# Swapping residues in a minibinder against a Bacteroidota toxin

The target is a toxin, or possibly one domain of it, from an unclassified Bacteroidota bacterium.

Target sequence: MKLSDHAKFKLEIYNISELKIINTCRMSAAEYFDKLEGSHIKIIEIQKKLFAVVYNKESQLIITVYKTDLKTIKNRQKIKDGFNI

Starting binder sequence: QSLADRARDLADEADRLLAAGGLSLQQKADLSKRDLPVMQAKHGQMPDSLSRRSIERLKAMADPNSEATKRVSSRTFASDIRARAELVIANQ

Folding the sequences together gives this model.
Amino acid sequence: MKLSDHAKFKLEIYNISELKIINTCRMSAAEYFDKLEGSHIKIIEIQKKLFAVVYNKESQLIITVYKTDLKTIKNRQKIKDGFNI
Amino acid sequence: QSLADRARDLADEADRLLAAGGLSLQQKADLSKRDLPVMQAKHGQMPDSLSRRSIERLKAMADPNSEATKRVSSRTFASDIRARAELVIANQ
Repeated sequence: MKLSDHAKFKLEIYNISELKIINTCRMSAAEYFDKLEGSHIKIIEIQKKLFAVVYNKESQLIITVYKTDLKTIKNRQKIKDGFNI
Repeated sequence: QSLADRARDLADEADRLLAAGGLSLQQKADLSKRDLPVMQAKHGQMPDSLSRRSIERLKAMADPNSEATKRVSSRTFASDIRARAELVIANQ
């Protein structure tokens, strides 16, 4: 996987290495599809914090990264924004 | 009102709008205009790459018709404003 410039910027804000994100994504089985954005999302854990990694599956480009939590994930699965496996 | 409080309030407002169904282009631009002076005031109190890139992006997103504003989803926009708020809080 490669990172976009924006994803690299977000990792710098979060103080997370690019290698750490890439390796953790490779090991993650927690994948979702966001129907509103048309993007694939992997949920990963780093130092007991959850992150959503937004990526393009075909190009393997990481578009952005953001913090999340289990409550937010469960709520997104219930509403019409299409957050599915 | 402190810069940290202003940053947190903007992030909270973006999250409320996201929960209500998403942000319009004008809402994204209006929040970006309000976030810009917060990041400008923090310039020099955090790594230059972070503050300069944040300011450049916010200037572009202050225009609801710019490609930067059109390309960002509501969830990505809200997460970015929250990340900038965390940066402000960490550097107060």

Every structure and every change in binding described here is a computed prediction, and none has been checked by measurement.

## Step 1

The first swaps are Leu50 to His and Ser54 to Leu, in the binder's third helix. Leu50 rests against the target's Phe9 and Glu12, while Ser54 only grazes Phe9.

Predicted affinity falls far below the baseline, for now the starting design. No reliable bound arrangement emerges. Polar histidine may suit the phenyl ring poorly, or the new leucine may crowd it.

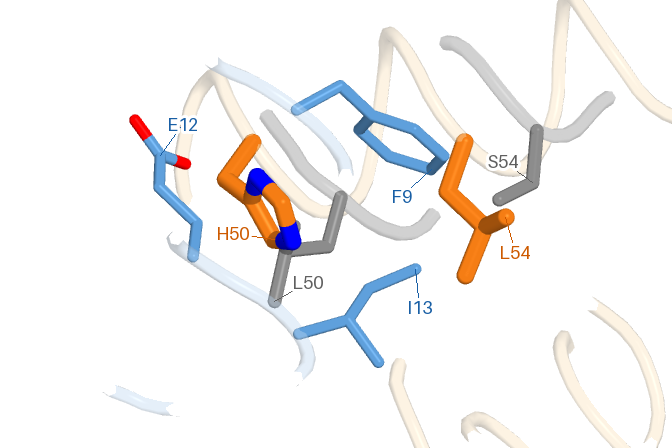
Leu50 to His and Ser54 to Leu near the target's Phe9, Glu12 and Ile13, with old side chains gray, new ones orange and target residues blue. These views use one predicted model apiece and draw its polar contacts as dashes; a bond that most other predictions lack is treated as absent in the text.

## Step 2

Binder Asp15 goes to Glu, His43 to Tyr and Asn91 to Asp. None of these helical positions keeps a steady hold on the target.

Introducing them is expected to lower binding sharply, and the baseline stays. The complex cannot be modelled with confidence, a result the contacts do not explain.

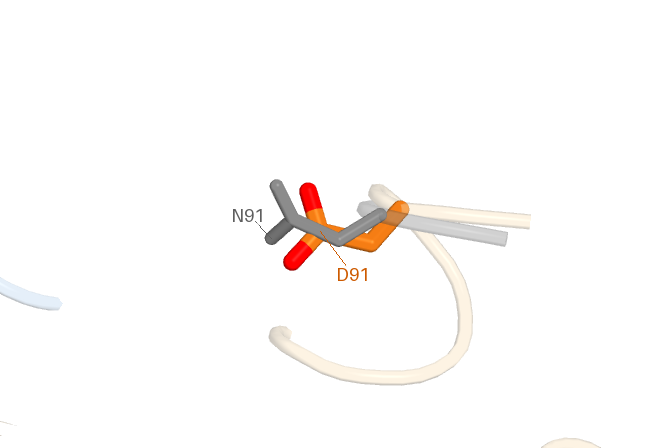
Asn91 to Asp, overlaid on the baseline's pose, with no target residue near enough to draw.

## Step 3

Binder Arg57 goes to Ser and Glu86 to Arg. Arg57 lies against the target's His6; Glu86, in the fifth helix, forms a salt bridge with the target's Lys67.

On this prediction, binding would be much weaker, so neither swap is kept. The binder's placement becomes uncertain. Charge reversal is a plausible cause, since Arg86 would repel the lysine that glutamate attracts.

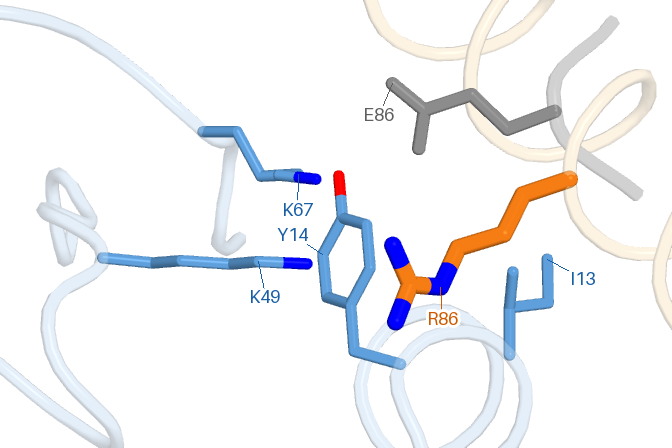
Glu86 to Arg, with the target's Ile13, Tyr14, Lys49 and Lys67.

## Step 4

Binder Arg57, the neighbor of target His6, goes to Thr, and Ser73 goes to Arg. Ser73 sits in a loop and hydrogen-bonds to the target's Glu37.

The variant is probably indistinguishable from the baseline in predicted binding and is not adopted. Thr57 lets go of His6, while Arg73 forms a salt bridge with Glu37. Either both changes matter little or they cancel.

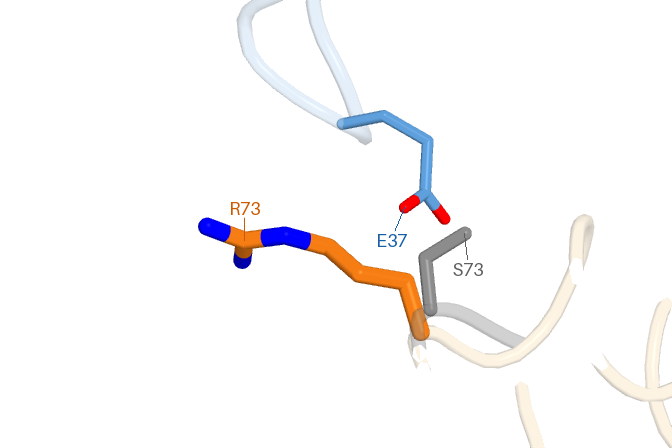
Ser73 to Arg beside the target's Glu37.

## Step 5

Binder Arg53 goes to His, Ser54 to Met and Arg57 to Asn. Arg53 hydrogen-bonds to the backbone of target Asp5 and leans on Phe9; Ser54 brushes Phe9, and Arg57 meets His6.

Following these swaps, the modelled complex is less stable, and the baseline stands. His53 hydrogen-bonds to His6, His53 and Met54 both touch Phe9, and Asn57 hardly reaches His6. Elsewhere, binder Ser49 loses its hydrogen bond to target Glu12, and binder Ala83 leaves target Tyr14. The local gains may come at the cost of the wider fit.

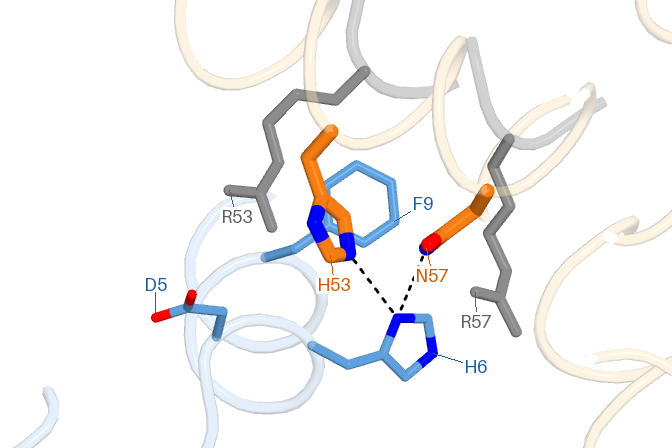
Arg53 to His and Arg57 to Asn, with the target's Asp5, His6 and Phe9.

## Step 6

Binder Leu50 goes to Ile and Ser54 to Pro. Both border the target's Phe9, and Leu50 also touches Glu12.

Predicted affinity is greatly reduced, leaving the baseline in place. No dependable complex forms. Proline lacks the backbone NH that a helix needs, so it may distort this part of the binding face.

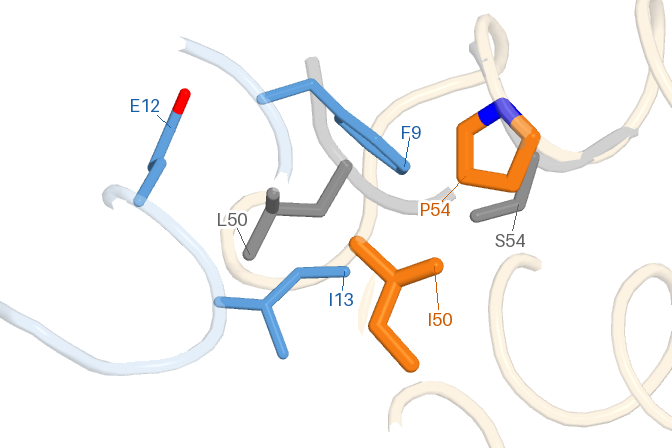
Leu50 to Ile and Ser54 to Pro, overlaid on the baseline's pose, with the target's Phe9, Glu12 and Ile13.

## Step 7

Binder Leu50 goes to Ile, Arg57 to Lys and Arg75 to Gln. The first two touch the target's first helix. Arg75 lies against target Tyr66 and Arg76, putting like charges close together.

Predicted affinity is about level with the baseline, which is retained. Ile50 trades Phe9 for Ile13 while keeping Glu12, and Lys57 skims His6. Gln75 stays on Tyr66 and hydrogen-bonds to Arg76, removing the charge conflict without a net gain. Ile50 is tolerated here, which points toward proline as the problem in step 6.

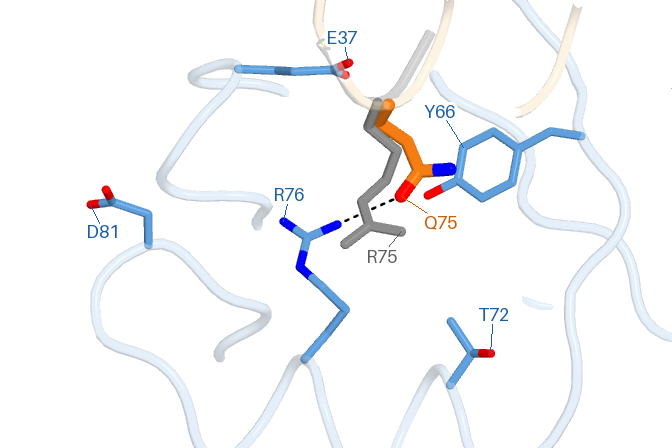
Arg75 to Gln, with the target's Glu37, Tyr66, Thr72, Arg76 and Asp81.

## Step 8

Binder Ser49 goes to Asp, Arg53 to Gln and Arg57 to Leu. The old residues engage target Glu12, Asp5 and Phe9, and His6, respectively.

Introducing this set is predicted to lower binding severely, and it is dropped. The model finds no convincing fit. Asp49 would face Glu12 with a like charge just as the nearby arginines disappear, which probably suits this acidic patch badly.

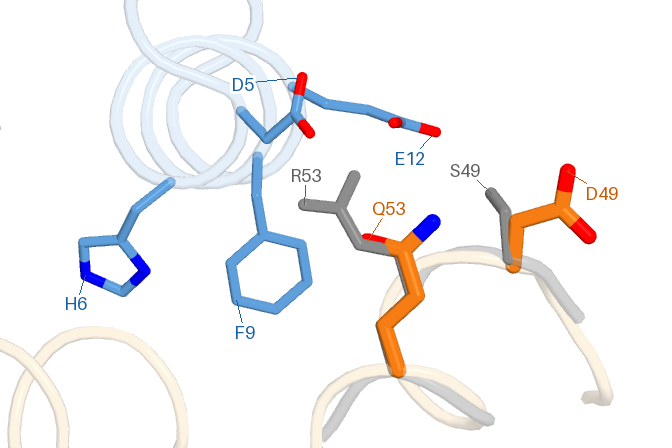
Ser49 to Asp and Arg53 to Gln, overlaid on the baseline's pose, with the target's Asp5, His6, Phe9 and Glu12.

## Step 9

Binder Arg57 goes to Pro and Arg75 to Lys. Arg57 contacts target His6, and Arg75 contacts Tyr66 and Arg76.

On this prediction, binding would be far weaker, so the baseline holds. Pro57 loses His6, while Lys75 touches Tyr66 and Glu37. Binder Arg53 gains a salt bridge to Glu12, and binder Ser73 no longer nestles against Glu37. Since Thr57 also lacked the His6 contact, helix strain from proline is a likelier cause than that loss, though Lys75 may contribute.

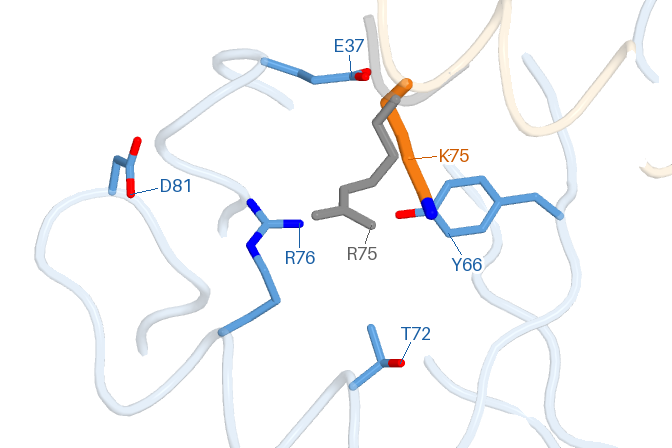
Arg75 to Lys, with the target's Glu37, Tyr66, Thr72, Arg76 and Asp81.

## Step 10

Binder Ser49 goes to Gly, Arg53 to Lys and Ala83 to Val. Ser49 and Arg53 hydrogen-bond to target Glu12 and Asp5; Ala83 tucks against Ile13 and Tyr14.

The variant is expected to bind far more loosely and is set aside. Its position on the target is unresolved. Glycine removes a hydrogen-bonding group, and branched valine may not fit alanine's space.

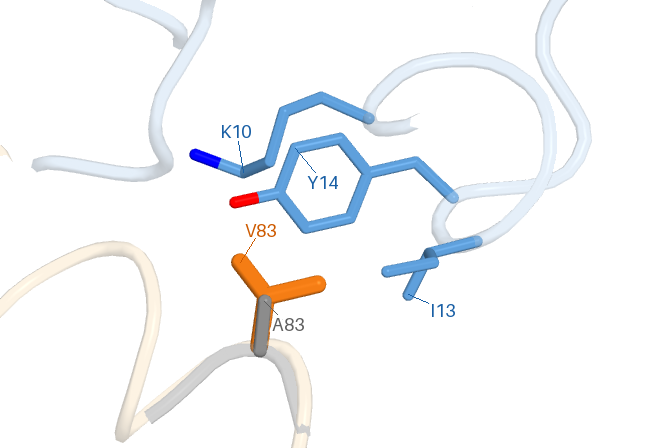
Ala83 to Val, overlaid on the baseline's pose, with the target's Lys10, Ile13 and Tyr14.

## Step 11

Binder Leu50 goes to Ile, Ser79 to Gly and Ala83 to Leu. Leu50 touches target Phe9 and Glu12, Ser79 hydrogen-bonds to Lys10 beside Tyr66, and Ala83 meets Ile13 and Tyr14.

Following these swaps, the predicted complex is much less stable, and nothing carries forward. No trustworthy arrangement appears. With Ile50 tolerated earlier, suspicion falls on the lost serine hydroxyl and the added bulk at position 83.

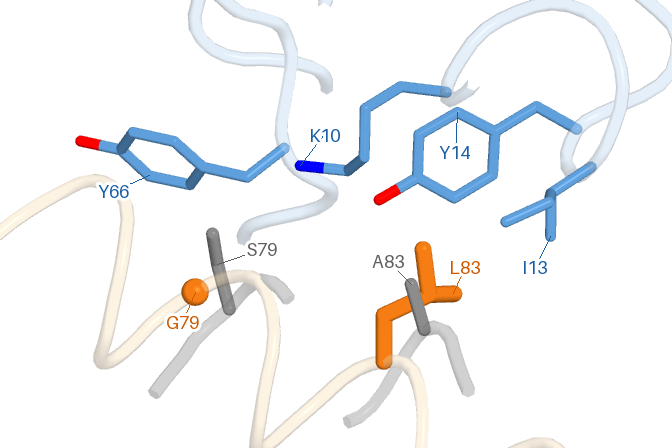
Ala83 to Leu and Ser79 to Gly, with the target's Lys10, Ile13, Tyr14 and Tyr66.

## Step 12

Binder Arg57 goes to Leu and Ala60 to Lys, both in the third helix. Arg57 touches target His6; Ala60 has no lasting target contact.

Predicted affinity improves, and both swaps enter the baseline. Neither new residue steadily touches the target, so contacts do not explain the gain. Arg57's hold on His6 appears dispensable.

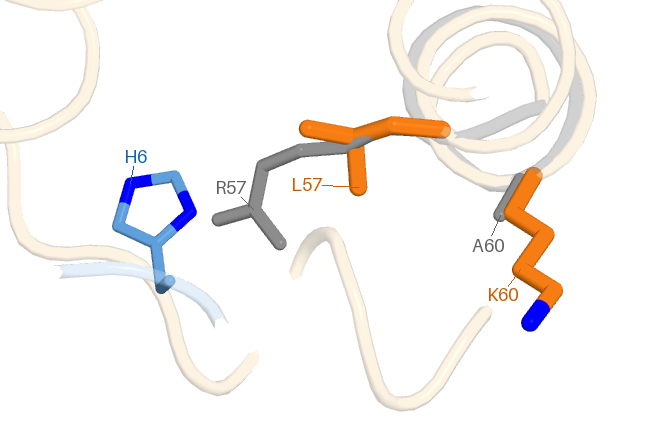
Arg57 to Leu and Ala60 to Lys, with the target's His6.

## Step 13

Binder Asp35 goes to Leu and Ser49 to Asp. Asp35, in the second helix, has no regular target partner; Ser49 hydrogen-bonds to target Glu12.

Predicted affinity drops far below the new baseline, which stays. The binding mode is again uncertain. Repulsion between Asp49 and Glu12 would fit both this and step 8, but Leu35 could also be responsible.

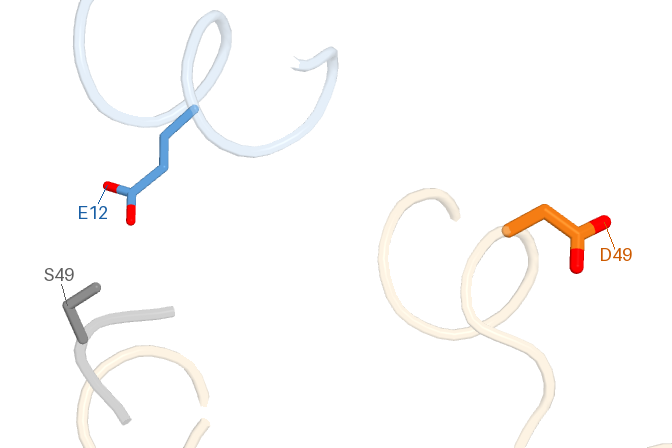
Ser49 to Asp, overlaid on the baseline's pose, beside the target's Glu12.

## Step 14

Binder Arg6 goes to Lys, Asp35 to Leu and Ser51 to Leu. These sit in the first three helices, none in steady contact with the target.

Introducing them is predicted to lower binding substantially, and they are not kept. The new residues also stay clear of the target, while binder Arg75 gains a salt bridge to target Asp34. The contacts leave the loss unexplained, though Leu35 is shared with step 13.

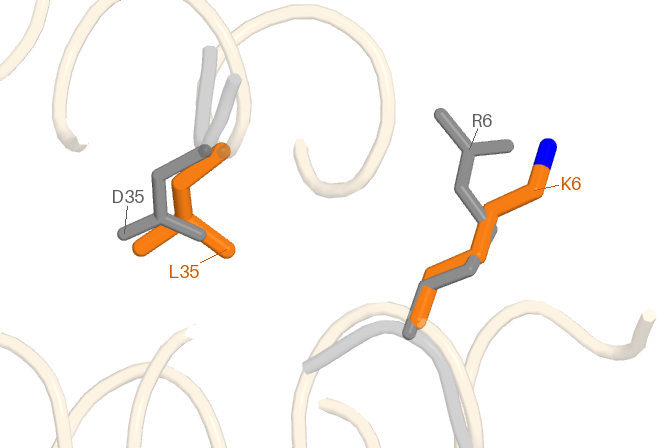
Arg6 to Lys and Asp35 to Leu, with no target residue near enough to draw.

## Step 15

Binder Ser49 goes to Gly, Arg53 to Tyr and Arg75 to Lys. The old residues meet target Glu12, Asp5 and Phe9, and Tyr66 and Arg76, respectively.

On this prediction, binding would be much weaker, and the baseline is unchanged. No credible complex results. Losing the polar pair at 49 and 53 may matter, but Lys75 also appeared in the large drop of step 9.

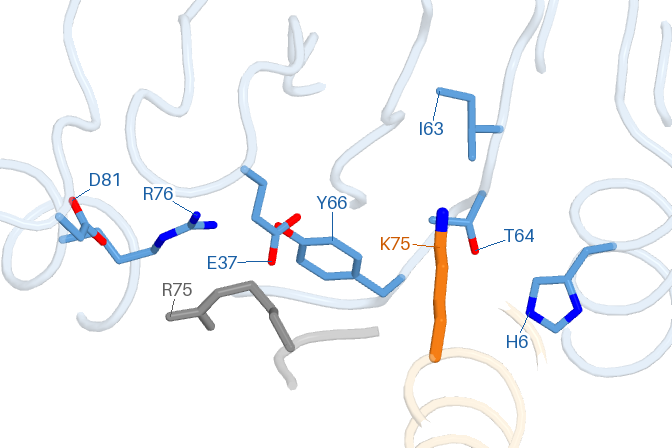
Arg75 to Lys, overlaid on the baseline's pose, with the target's His6, Glu37, Ile63, Thr64, Tyr66, Arg76 and Asp81.

## Step 16

Binder Lys28 goes to Ile, Glu56 to Asp and Arg84 to Phe, in the second, third and fifth helices. None consistently touches the target.

The variant probably binds more tightly, by this prediction, and becomes the baseline. Phe84 settles against target Phe9 and Ile13, while Ile28 and Asp56 make no steady contact. Binder Arg75 also reaches target Leu36 and forms a salt bridge with Asp34. An aromatic ring covering nonpolar surface is the most plausible source of the gain, although no variant isolates it.

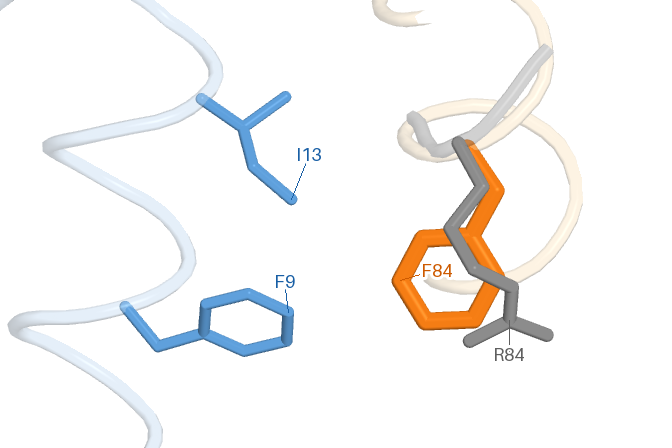
Arg84 to Phe, with the target's Phe9 and Ile13.

## Step 17

Binder Ser51 goes to Leu and Asn91 to Asp, in the third and fifth helices. Neither has a steady target partner.

Following these swaps, the modelled complex is more stable, and both are kept. They still make no lasting contact, but binder Leu87 now meets target Ile13, and Arg75 releases Asp34 and Leu36. The effect may be an indirect shift in fit. Both swaps appeared in large losses earlier, so a group's result need not describe each member.

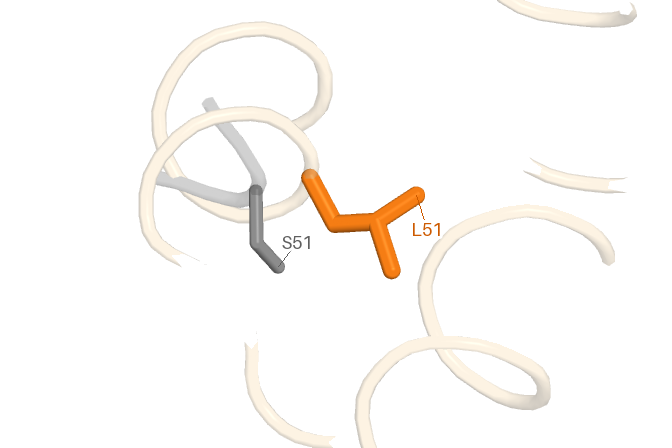
Ser51 to Leu, with no target residue near enough to draw.

## The final design

The best design comes from step 17. It carries Ile28, Leu51, Asp56, Leu57, Lys60, Phe84 and Asp91, and is predicted to bind far better than the start, with a confidently modelled interface.

Final sequence: QSLADRARDLADEADRLLAAGGLSLQQIADLSKRDLPVMQAKHGQMPDSLLRRSIDLLKKMADPNSEATKRVSSRTFASDIRAFAELVIADQ

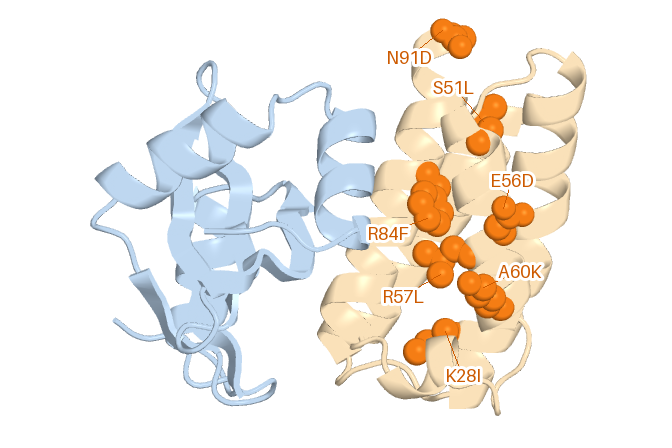
The whole final complex, with the target pale blue, the binder pale orange and side chains that differ from the start as orange spheres.

## What this target wants

The predictions favor nonpolar cover for the target's Phe9 and Ile13, supplied by binder Leu50 and Phe84, with Leu87 alongside Ile13. Position 83, against target Lys10, Ile13 and Tyr14, seems best left small.

Around that core, they favor matched polar partners. In the final model, binder Arg53 pairs with target Glu12, Asp80 with Lys10 and His6, and Glu86 with Lys67. Binder Ser79 hydrogen-bonds to Lys10, and Ser73 to Glu37. Position 75 wants a long side chain against target Tyr66; arginine or glutamine can serve. Position 57 needs no target contact.

The predictions argue against proline in the third helix, like charges facing target Glu12 or Lys67, extra bulk at binder position 83, Leu35, Lys75, and replacing Ser49, Arg53 or Ser79. Ser49's hydrogen bond is not among the final contacts, however, and all these cautions come from grouped swaps, so each remains an inference.